# Antibody side chains at the surface of a HIT domain

An aspartate in an exposed loop marked the binding site on this target, a HIT domain-containing protein from Pseudomonadota. Nothing was measured in a laboratory: all structures were computed, and each effect was judged by how a prediction model scored the interface.

Target: MSGCELCTPADLVAENDLAYARYDSNSLSRGHVIIVPKRHVADFFAMTEAERDAVMALLQTARERVQKQYSPDGYNIGANVGAAAGQSRMHVHFHLIPRYKGDVADPRGGIRRALKA

Starting antibody Fv: VH: EVQLQESGPSLVKPSQTLSLTCSVTGDSIKNRLFSWIRKFPGNKLEYMGYIFFTGVTNYHPSLKSRISITRDTSKNQHYLQLSSVTTEDTATYYCANLFSGYWGEGTLVTVSA VL: DIVLTQSPATLSVTPGDSVSLSCRASQSVSTHLHWYQQKSHESPRLLIKYSKQLVSGIPSRFSGSGSGTDFTLSINSVETEDFGMYFCQQSNWELATFGGGTKLEIK

Predicted structure:
Amino acid sequence: MSGCELCTPADLVAENDLAYARYDSNSLSRGHVIIVPKRHVADFFAMTEAERDAVMALLQTARERVQKQYSPDGYNIGANVGAAAGQSRMHVHFHLIPRYKGDVADPRGGIRRALKA
Amino acid sequence: EVQLQESGPSLVKPSQTLSLTCSVTGDSIKNRLFSWIRKFPGNKLEYMGYIFFTGVTNYHPSLKSRISITRDTSKNQHYLQLSSVTTEDTATYYCANLFSGYWGEGTLVTVSA
Amino acid sequence: DIVLTQSPATLSVTPGDSVSLSCRASQSVSTHLHWYQQKSHESPRLLIKYSKQLVSGIPSRFSGSGSGTDFTLSINSVETEDFGMYFCQQSNWELATFGGGTKLEIK
Repeated sequence: MSGCELCTPADLVAENDLAYARYDSNSLSRGHVIIVPKRHVADFFAMTEAERDAVMALLQTARERVQKQYSPDGYNIGANVGAAAGQSRMHVHFHLIPRYKGDVADPRGGIRRALKA
Repeated sequence: EVQLQESGPSLVKPSQTLSLTCSVTGDSIKNRLFSWIRKFPGNKLEYMGYIFFTGVTNYHPSLKSRISITRDTSKNQHYLQLSSVTTEDTATYYCANLFSGYWGEGTLVTVSA
Repeated sequence: DIVLTQSPATLSVTPGDSVSLSCRASQSVSTHLHWYQQKSHESPRLLIKYSKQLVSGIPSRFSGSGSGTDFTLSINSVETEDFGMYFCQQSNWELATFGGGTKLEIK
């Protein structure tokens, strides 16, 4: 079992007892945050009810802080679950990706573009 | 500075319900996970279960039919209830926040006829 | 059900000795293994979190190592205040579990 970079909380935006929010080291936009359960769990659907609640509570907190600091015009939120969906870090990380007017030419479709590359 | 303090009866008769209170001072329970742990004679520790700030609970499978953990956020308190106790439930009971390393002082509960 | 097996059950030493306490997990707990000290009539005190991170205020003679299933707490030059019980605890499964403990006692 190689080291897991997400097992240790770092670069914190927010934290509760079961999860933490951090800036993503592979940032897609200014203020890109991931919300991560502290337990090493790879499958989003294998989180406990408390862990799902912890992640969703921090999503709300992180959005408030990112909105204040970066004033984005919108957000994409979600997770890659499993290799077929592009998950490469096998520790759950739920994305909060700020969006800004003009950051792409045509933003229509949003998350649906994952299959229309 | 967070302090936790357990309170409740020190003696409970078999078949009764053990009820304990954990009082938290110096912090709010709104963002915390609080656990109940007991230490048996012979120094064995058993994790009994937790309550998360959202109200979600999780319990040790061996206790699931007898345990209830609840809270009152306005009083900054959590509660343990363990029904149908036997002498094997004699232990020192702790409330704790394991993520910060804060434990209460513990309260010895003896189950005896 | 993640079982943590601590060894030895009892370790008798003279102050000044250096010792290592073992904790083995029945399944991987990644780095999510924590060490507590509990002296007589006291609550457990957290010493090491996440295998090797020394808690603020804990003397530097304490250190931890390991990942996965095998973990070690080391005490360099045991002092008289170190005698007591030592427990490992894991946080990588849905519920925490504790090891059976190692008693560190004066020889």

H: and L: mark the antibody's heavy and light chains, each numbered sequentially; unprefixed residues belong to the target. The starting antibody was the first working design.

## Design 1

Threonine went in place of H:Phe99 (CDR-H3), which packed against Asp17 and Leu18, and lysine in place of L:Glu94 (CDR-L3), which touched Thr48. The pair was predicted to be tolerated, without gain, and was not kept. Threonine hydrogen-bonded to Asp17 but left Leu18, perhaps an even trade, while lysine still met Thr48.

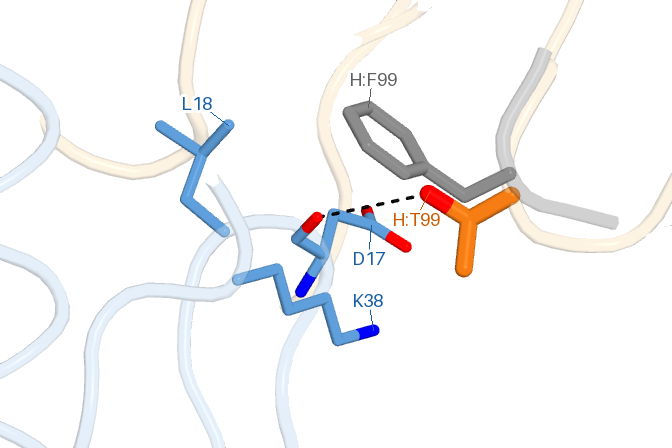
Threonine in place of H:Phe99 near Asp17 and Leu18, with the old side chain gray, the new orange and target residues blue. Dashes in these pictures mark polar contacts in a single prediction; some don't hold up in repeat predictions, and the text doesn't count them.

## Design 2

This design had glutamate in place of L:Ser30 (CDR-L1), which lay against His40, and threonine in place of L:Tyr50 (CDR-L2), which grazed Cys7 and Lys38. Predicted affinity was far lower. No reliable binding arrangement emerged, leaving the cause open.

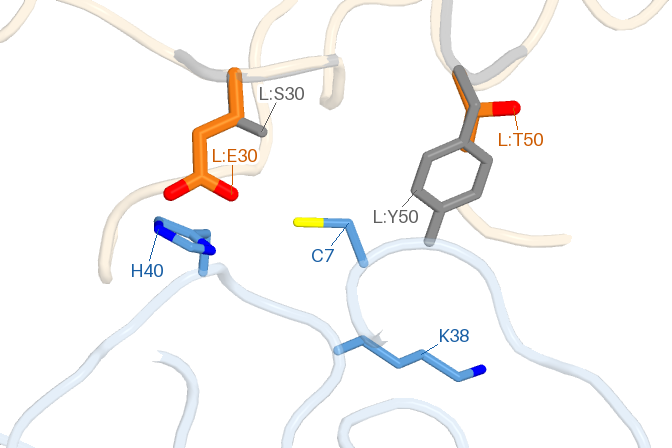
Glutamate in place of L:Ser30 and threonine in place of L:Tyr50, overlaid on the earlier pose near Cys7, Lys38 and His40.

## Design 3

Aspartate was put in place of H:Arg32 (CDR-H1), a salt-bridge partner of Asp17, and tyrosine in place of L:Asn92 (CDR-L3), which hydrogen-bonded to the His40 backbone. The result was far inferior by the score, and its placement was uncertain. Repulsion from Asp17 and loss of the backbone bond were both plausible causes.

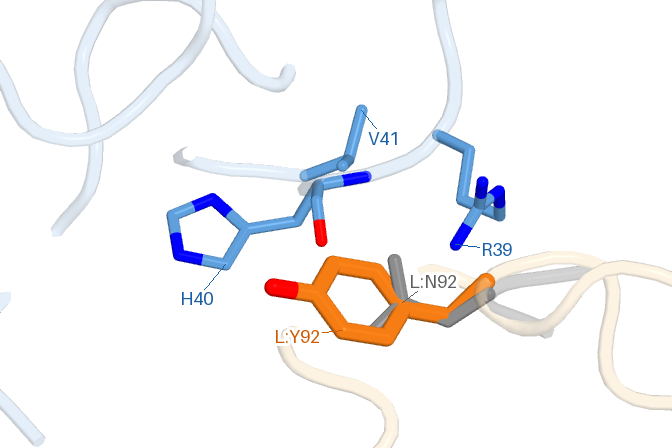
Tyrosine in place of L:Asn92, overlaid on the earlier pose near Arg39 and His40.

## Design 4

The edits were threonine in place of H:Tyr50 (CDR-H2), which rested on Ala50, and arginine in place of L:Ser91 (CDR-L3), which brushed Arg39. They were predicted to be severely damaging, and the model could not dock the antibody confidently. Threonine may have fallen short of Ala50, or the two arginines may have repelled each other.

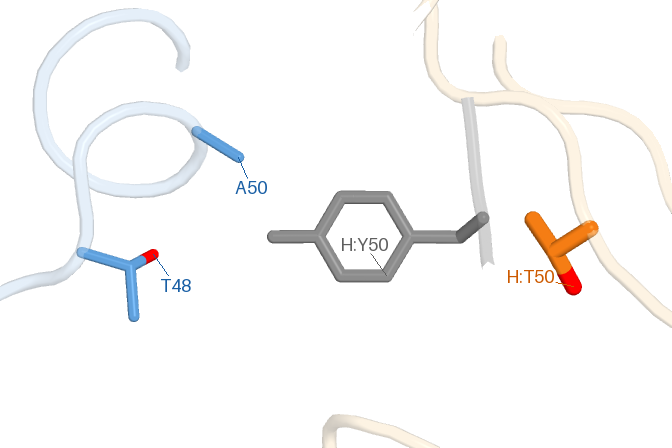
Threonine in place of H:Tyr50 near Thr48 and Ala50.

## Design 5

Alanine stood in place of H:Asn31 (CDR-H1), which skimmed Asn16 and Asp17, and glutamate in place of H:Tyr50, the neighbor of Ala50. Predicted affinity was much lower, with no dependable pose. A carboxylate probably made a poor cover for alanine on a helix already carrying Glu49 and Asp53.

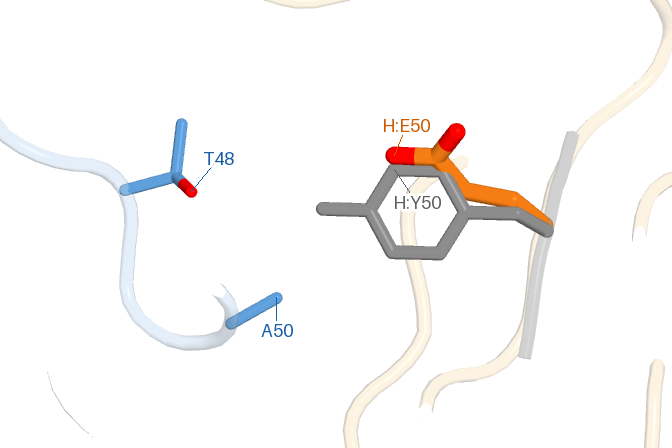
Glutamate in place of H:Tyr50, overlaid on the earlier pose near Thr48 and Ala50.

## Design 6

Tryptophan went in place of L:Tyr50, at the fringe of Cys7 and Lys38, and phenylalanine in place of L:Asn92, the partner of His40. By the score, this design was greatly inferior. Its geometry was unresolved, but phenylalanine lacks a hydrogen-bonding side chain, and either ring could have crowded the interface.

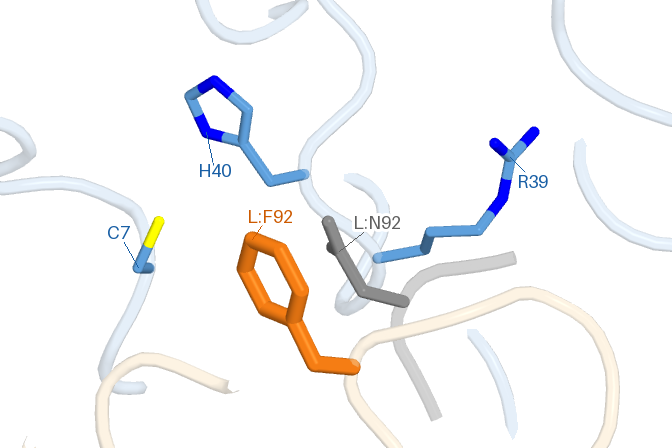
Phenylalanine in place of L:Asn92 near Cys7, Arg39 and His40.

## Design 7

Tyrosine appeared in place of both H:Phe99, over Asp17 and Leu18, and L:Ser30, beside His40. Predicted affinity was higher, and this became the working design. H:Tyr99 stayed on Asp17, while L:Tyr30 reached Met1 and Cys7 and hydrogen-bonded to His40. That longer reach offered the likelier explanation, although neither edit was tested alone.

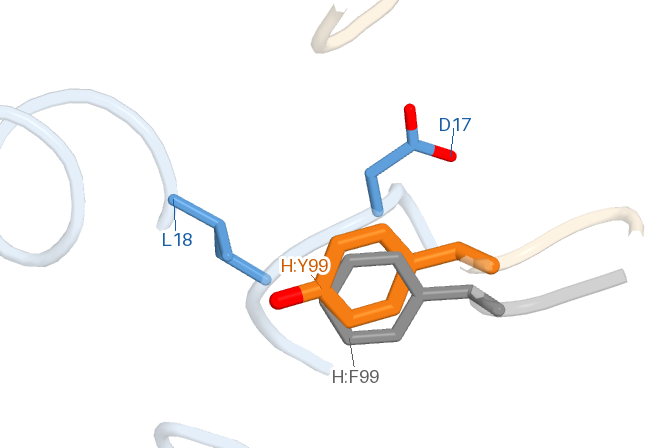
Tyrosine in place of H:Phe99 near Asp17 and Leu18.

## Design 8

Arginine was put in place of H:Tyr50, on Ala50, and tryptophan in place of L:Tyr30, which spanned Met1, Cys7 and His40. The combination was predicted to be damaging. Arginine found no lasting partner, and H:Val56 also lost Ala50. Tryptophan packed against Cys4, Cys7 and His40 without the hydrogen bond. Either loss could have mattered.

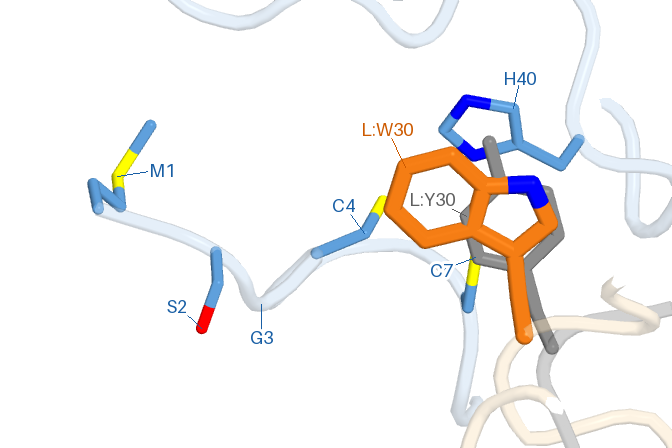
Tryptophan in place of L:Tyr30 near Cys4, Cys7 and His40.

## Design 9

This design had methionine in place of H:Phe52 (CDR-H2), which covered Leu18, Ala50 and Ala54, and arginine in place of L:Tyr30, the ring against Cys7 and His40. Predicted affinity was far lower, and no trustworthy complex was obtained. Flexible chains may have been poor substitutes for flat rings on these patches.

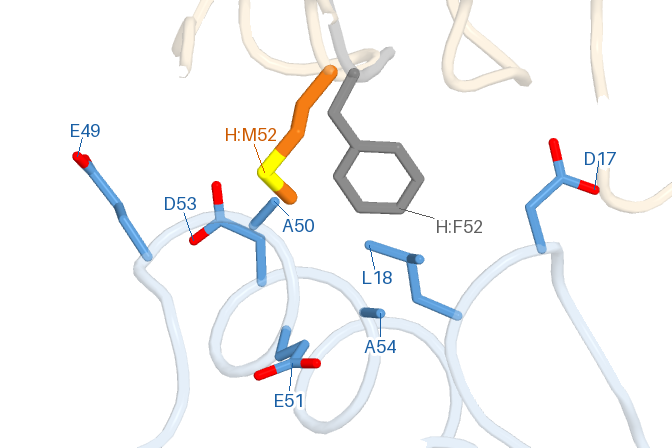
Methionine in place of H:Phe52, overlaid on the earlier pose near Leu18, Ala50 and Ala54.

## Design 10

Glutamine went in place of H:Phe53 (CDR-H2), by then just grazing Ala57, and glycine in place of L:Trp93 (CDR-L3), which scarcely met Arg39. The design was superior by the score, and both edits were carried forward. Glutamine brushed Asn16 and glycine remained marginal to Arg39, so contacts did not explain the gain. Shedding underused bulk may have eased the fit.

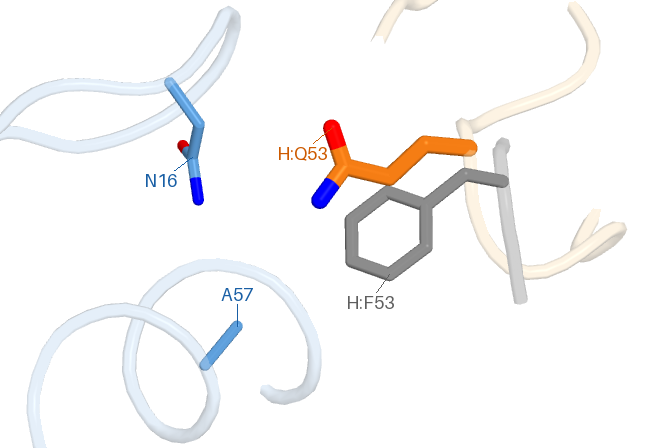
Glutamine in place of H:Phe53 near Asn16 and Ala57.

## Design 11

Serine stood in place of H:Thr54 (CDR-H2), which hydrogen-bonded to Asp53, and arginine in place of H:Ser100 (CDR-H3), which had no regular partner. The pair was predicted to be advantageous and entered the working design. Serine preserved the bond, and arginine formed a salt bridge with Asp17. The new charge pairing was the probable, though not isolated, cause.

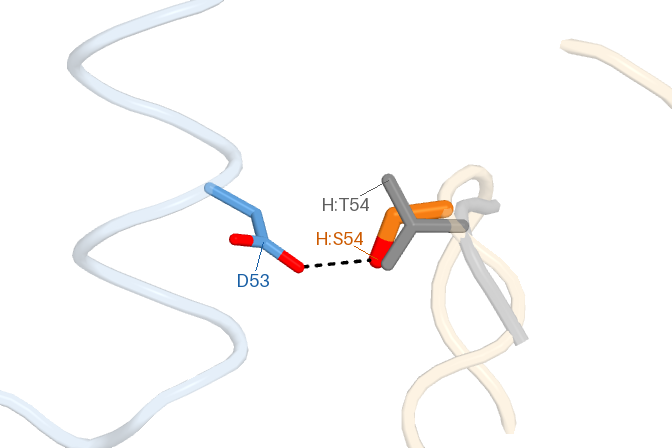
Serine in place of H:Thr54 near Asp53.

## Design 12

The edits were phenylalanine in place of H:Leu33 (CDR-H1), which packed against Asp17 and Leu18 and bonded to Asp17 through its backbone, and isoleucine in place of H:Val56 (CDR-H2), on Glu49 and Ala50. Predicted affinity was much lower. Yet those contacts survived, and isoleucine added Asp53. They left the loss unexplained, though overpacking was possible.

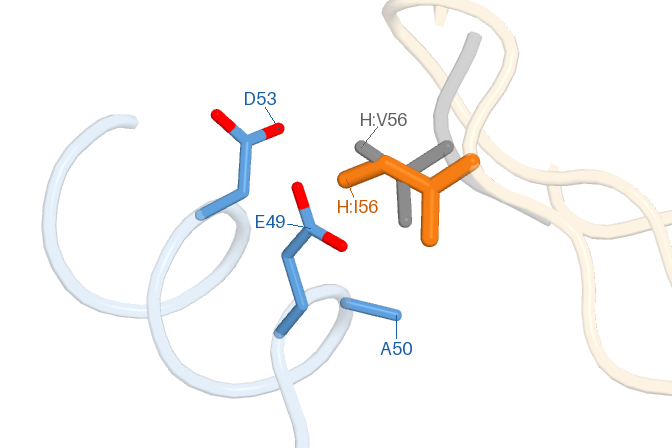
Isoleucine in place of H:Val56 near Glu49, Ala50 and Asp53.

## Design 13

Threonine went in place of L:Gly93, marginal to Arg39, and tryptophan in place of L:Glu94, against Thr48. The score ranked this design inferior. Both positions kept their partners, but L:Asn92 stopped packing against His40, suggesting that added bulk had shifted the loop.

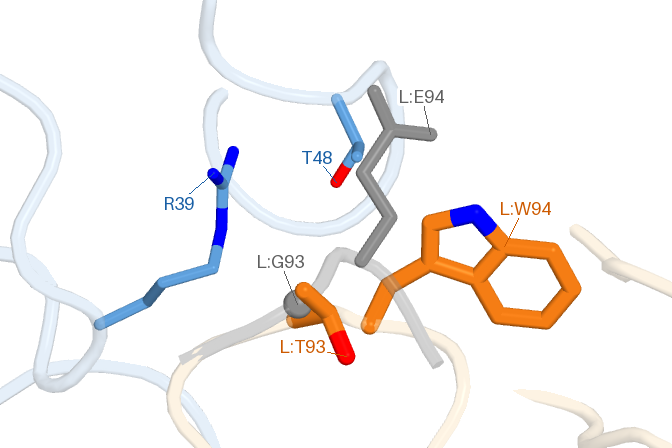
Threonine in place of L:Gly93 and tryptophan in place of L:Glu94 near Arg39 and Thr48.

## Design 14

Tyrosine was put in place of H:Val56, on Glu49 and Ala50, and alanine in place of L:Ser91, which brushed Arg39. These edits were predicted to be damaging. The partners were unchanged and gave no clear reason, although position 56 had again been enlarged.

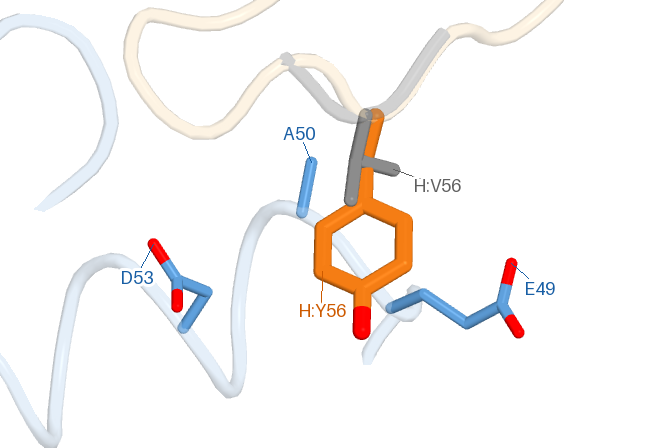
Tyrosine in place of H:Val56 near Glu49, Ala50 and Asp53.

## Design 15

Aspartate stood in place of H:Asn58 (CDR-H2), which skimmed Thr48, and tyrosine in place of L:Asn92, bonded to the His40 backbone. Predicted affinity was far lower. Aspartate made no stable contact, and tyrosine packed against His40 without the bond. All three designs with a ring at this position had fared very poorly, implicating the loss of asparagine, though each carried a second edit.

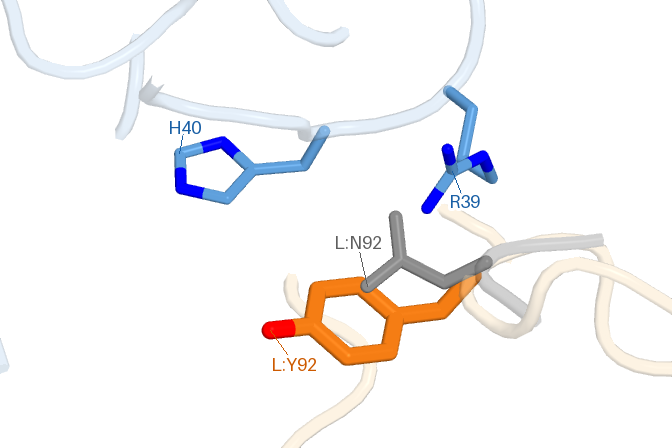
Tyrosine in place of L:Asn92 near Arg39 and His40.

## The resulting antibody

Design 11 was the best overall, far superior to the start by the score and with a confidently modelled interface. It had acquired H:Gln53, H:Ser54, H:Tyr99, H:Arg100, L:Tyr30 and L:Gly93.

Final sequence: VH: EVQLQESGPSLVKPSQTLSLTCSVTGDSIKNRLFSWIRKFPGNKLEYMGYIFQSGVTNYHPSLKSRISITRDTSKNQHYLQLSSVTTEDTATYYCANLYRGYWGEGTLVTVSA VL: DIVLTQSPATLSVTPGDSVSLSCRASQSVYTHLHWYQQKSHESPRLLIKYSKQLVSGIPSRFSGSGSGTDFTLSINSVETEDFGMYFCQQSNGELATFGGGTKLEIK

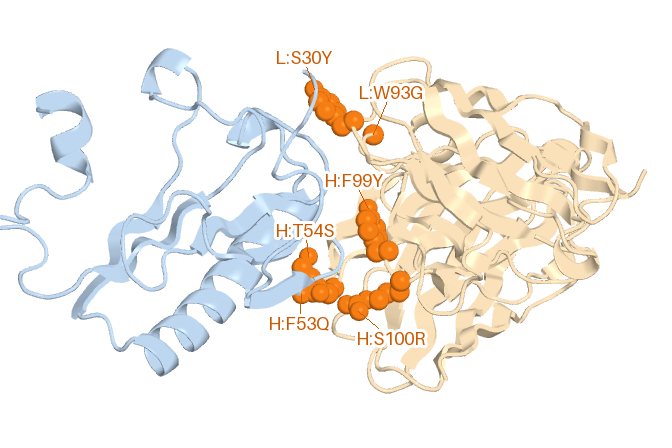
The final complex, with the target pale blue, the antibody pale orange and side chains differing from the start as orange spheres.

## What the target wants

The predictions favored surrounding Asp17 with hydrogen-bond donors and a positive charge, supplied by the H:Leu33 backbone, H:Asn97 and H:Arg100, with H:Tyr99 packed alongside. The nonpolar patch of Leu18, Ala50 and Ala54 suited the rings of H:Tyr50 and H:Phe52, flanked by compact H:Val56 and a small hydroxyl residue, H:Ser54, for Asp53. His40 suited two polar partners: L:Tyr30, which also covered Cys7, and L:Asn92 at its backbone.

Because edits came in pairs, individual preferences remained inferences. The predictions argued against rings in place of L:Asn92, short or charged residues in place of H:Tyr50, charges in place of L:Tyr30, and extra bulk at H:Leu33, H:Val56 or the tip of CDR-L3.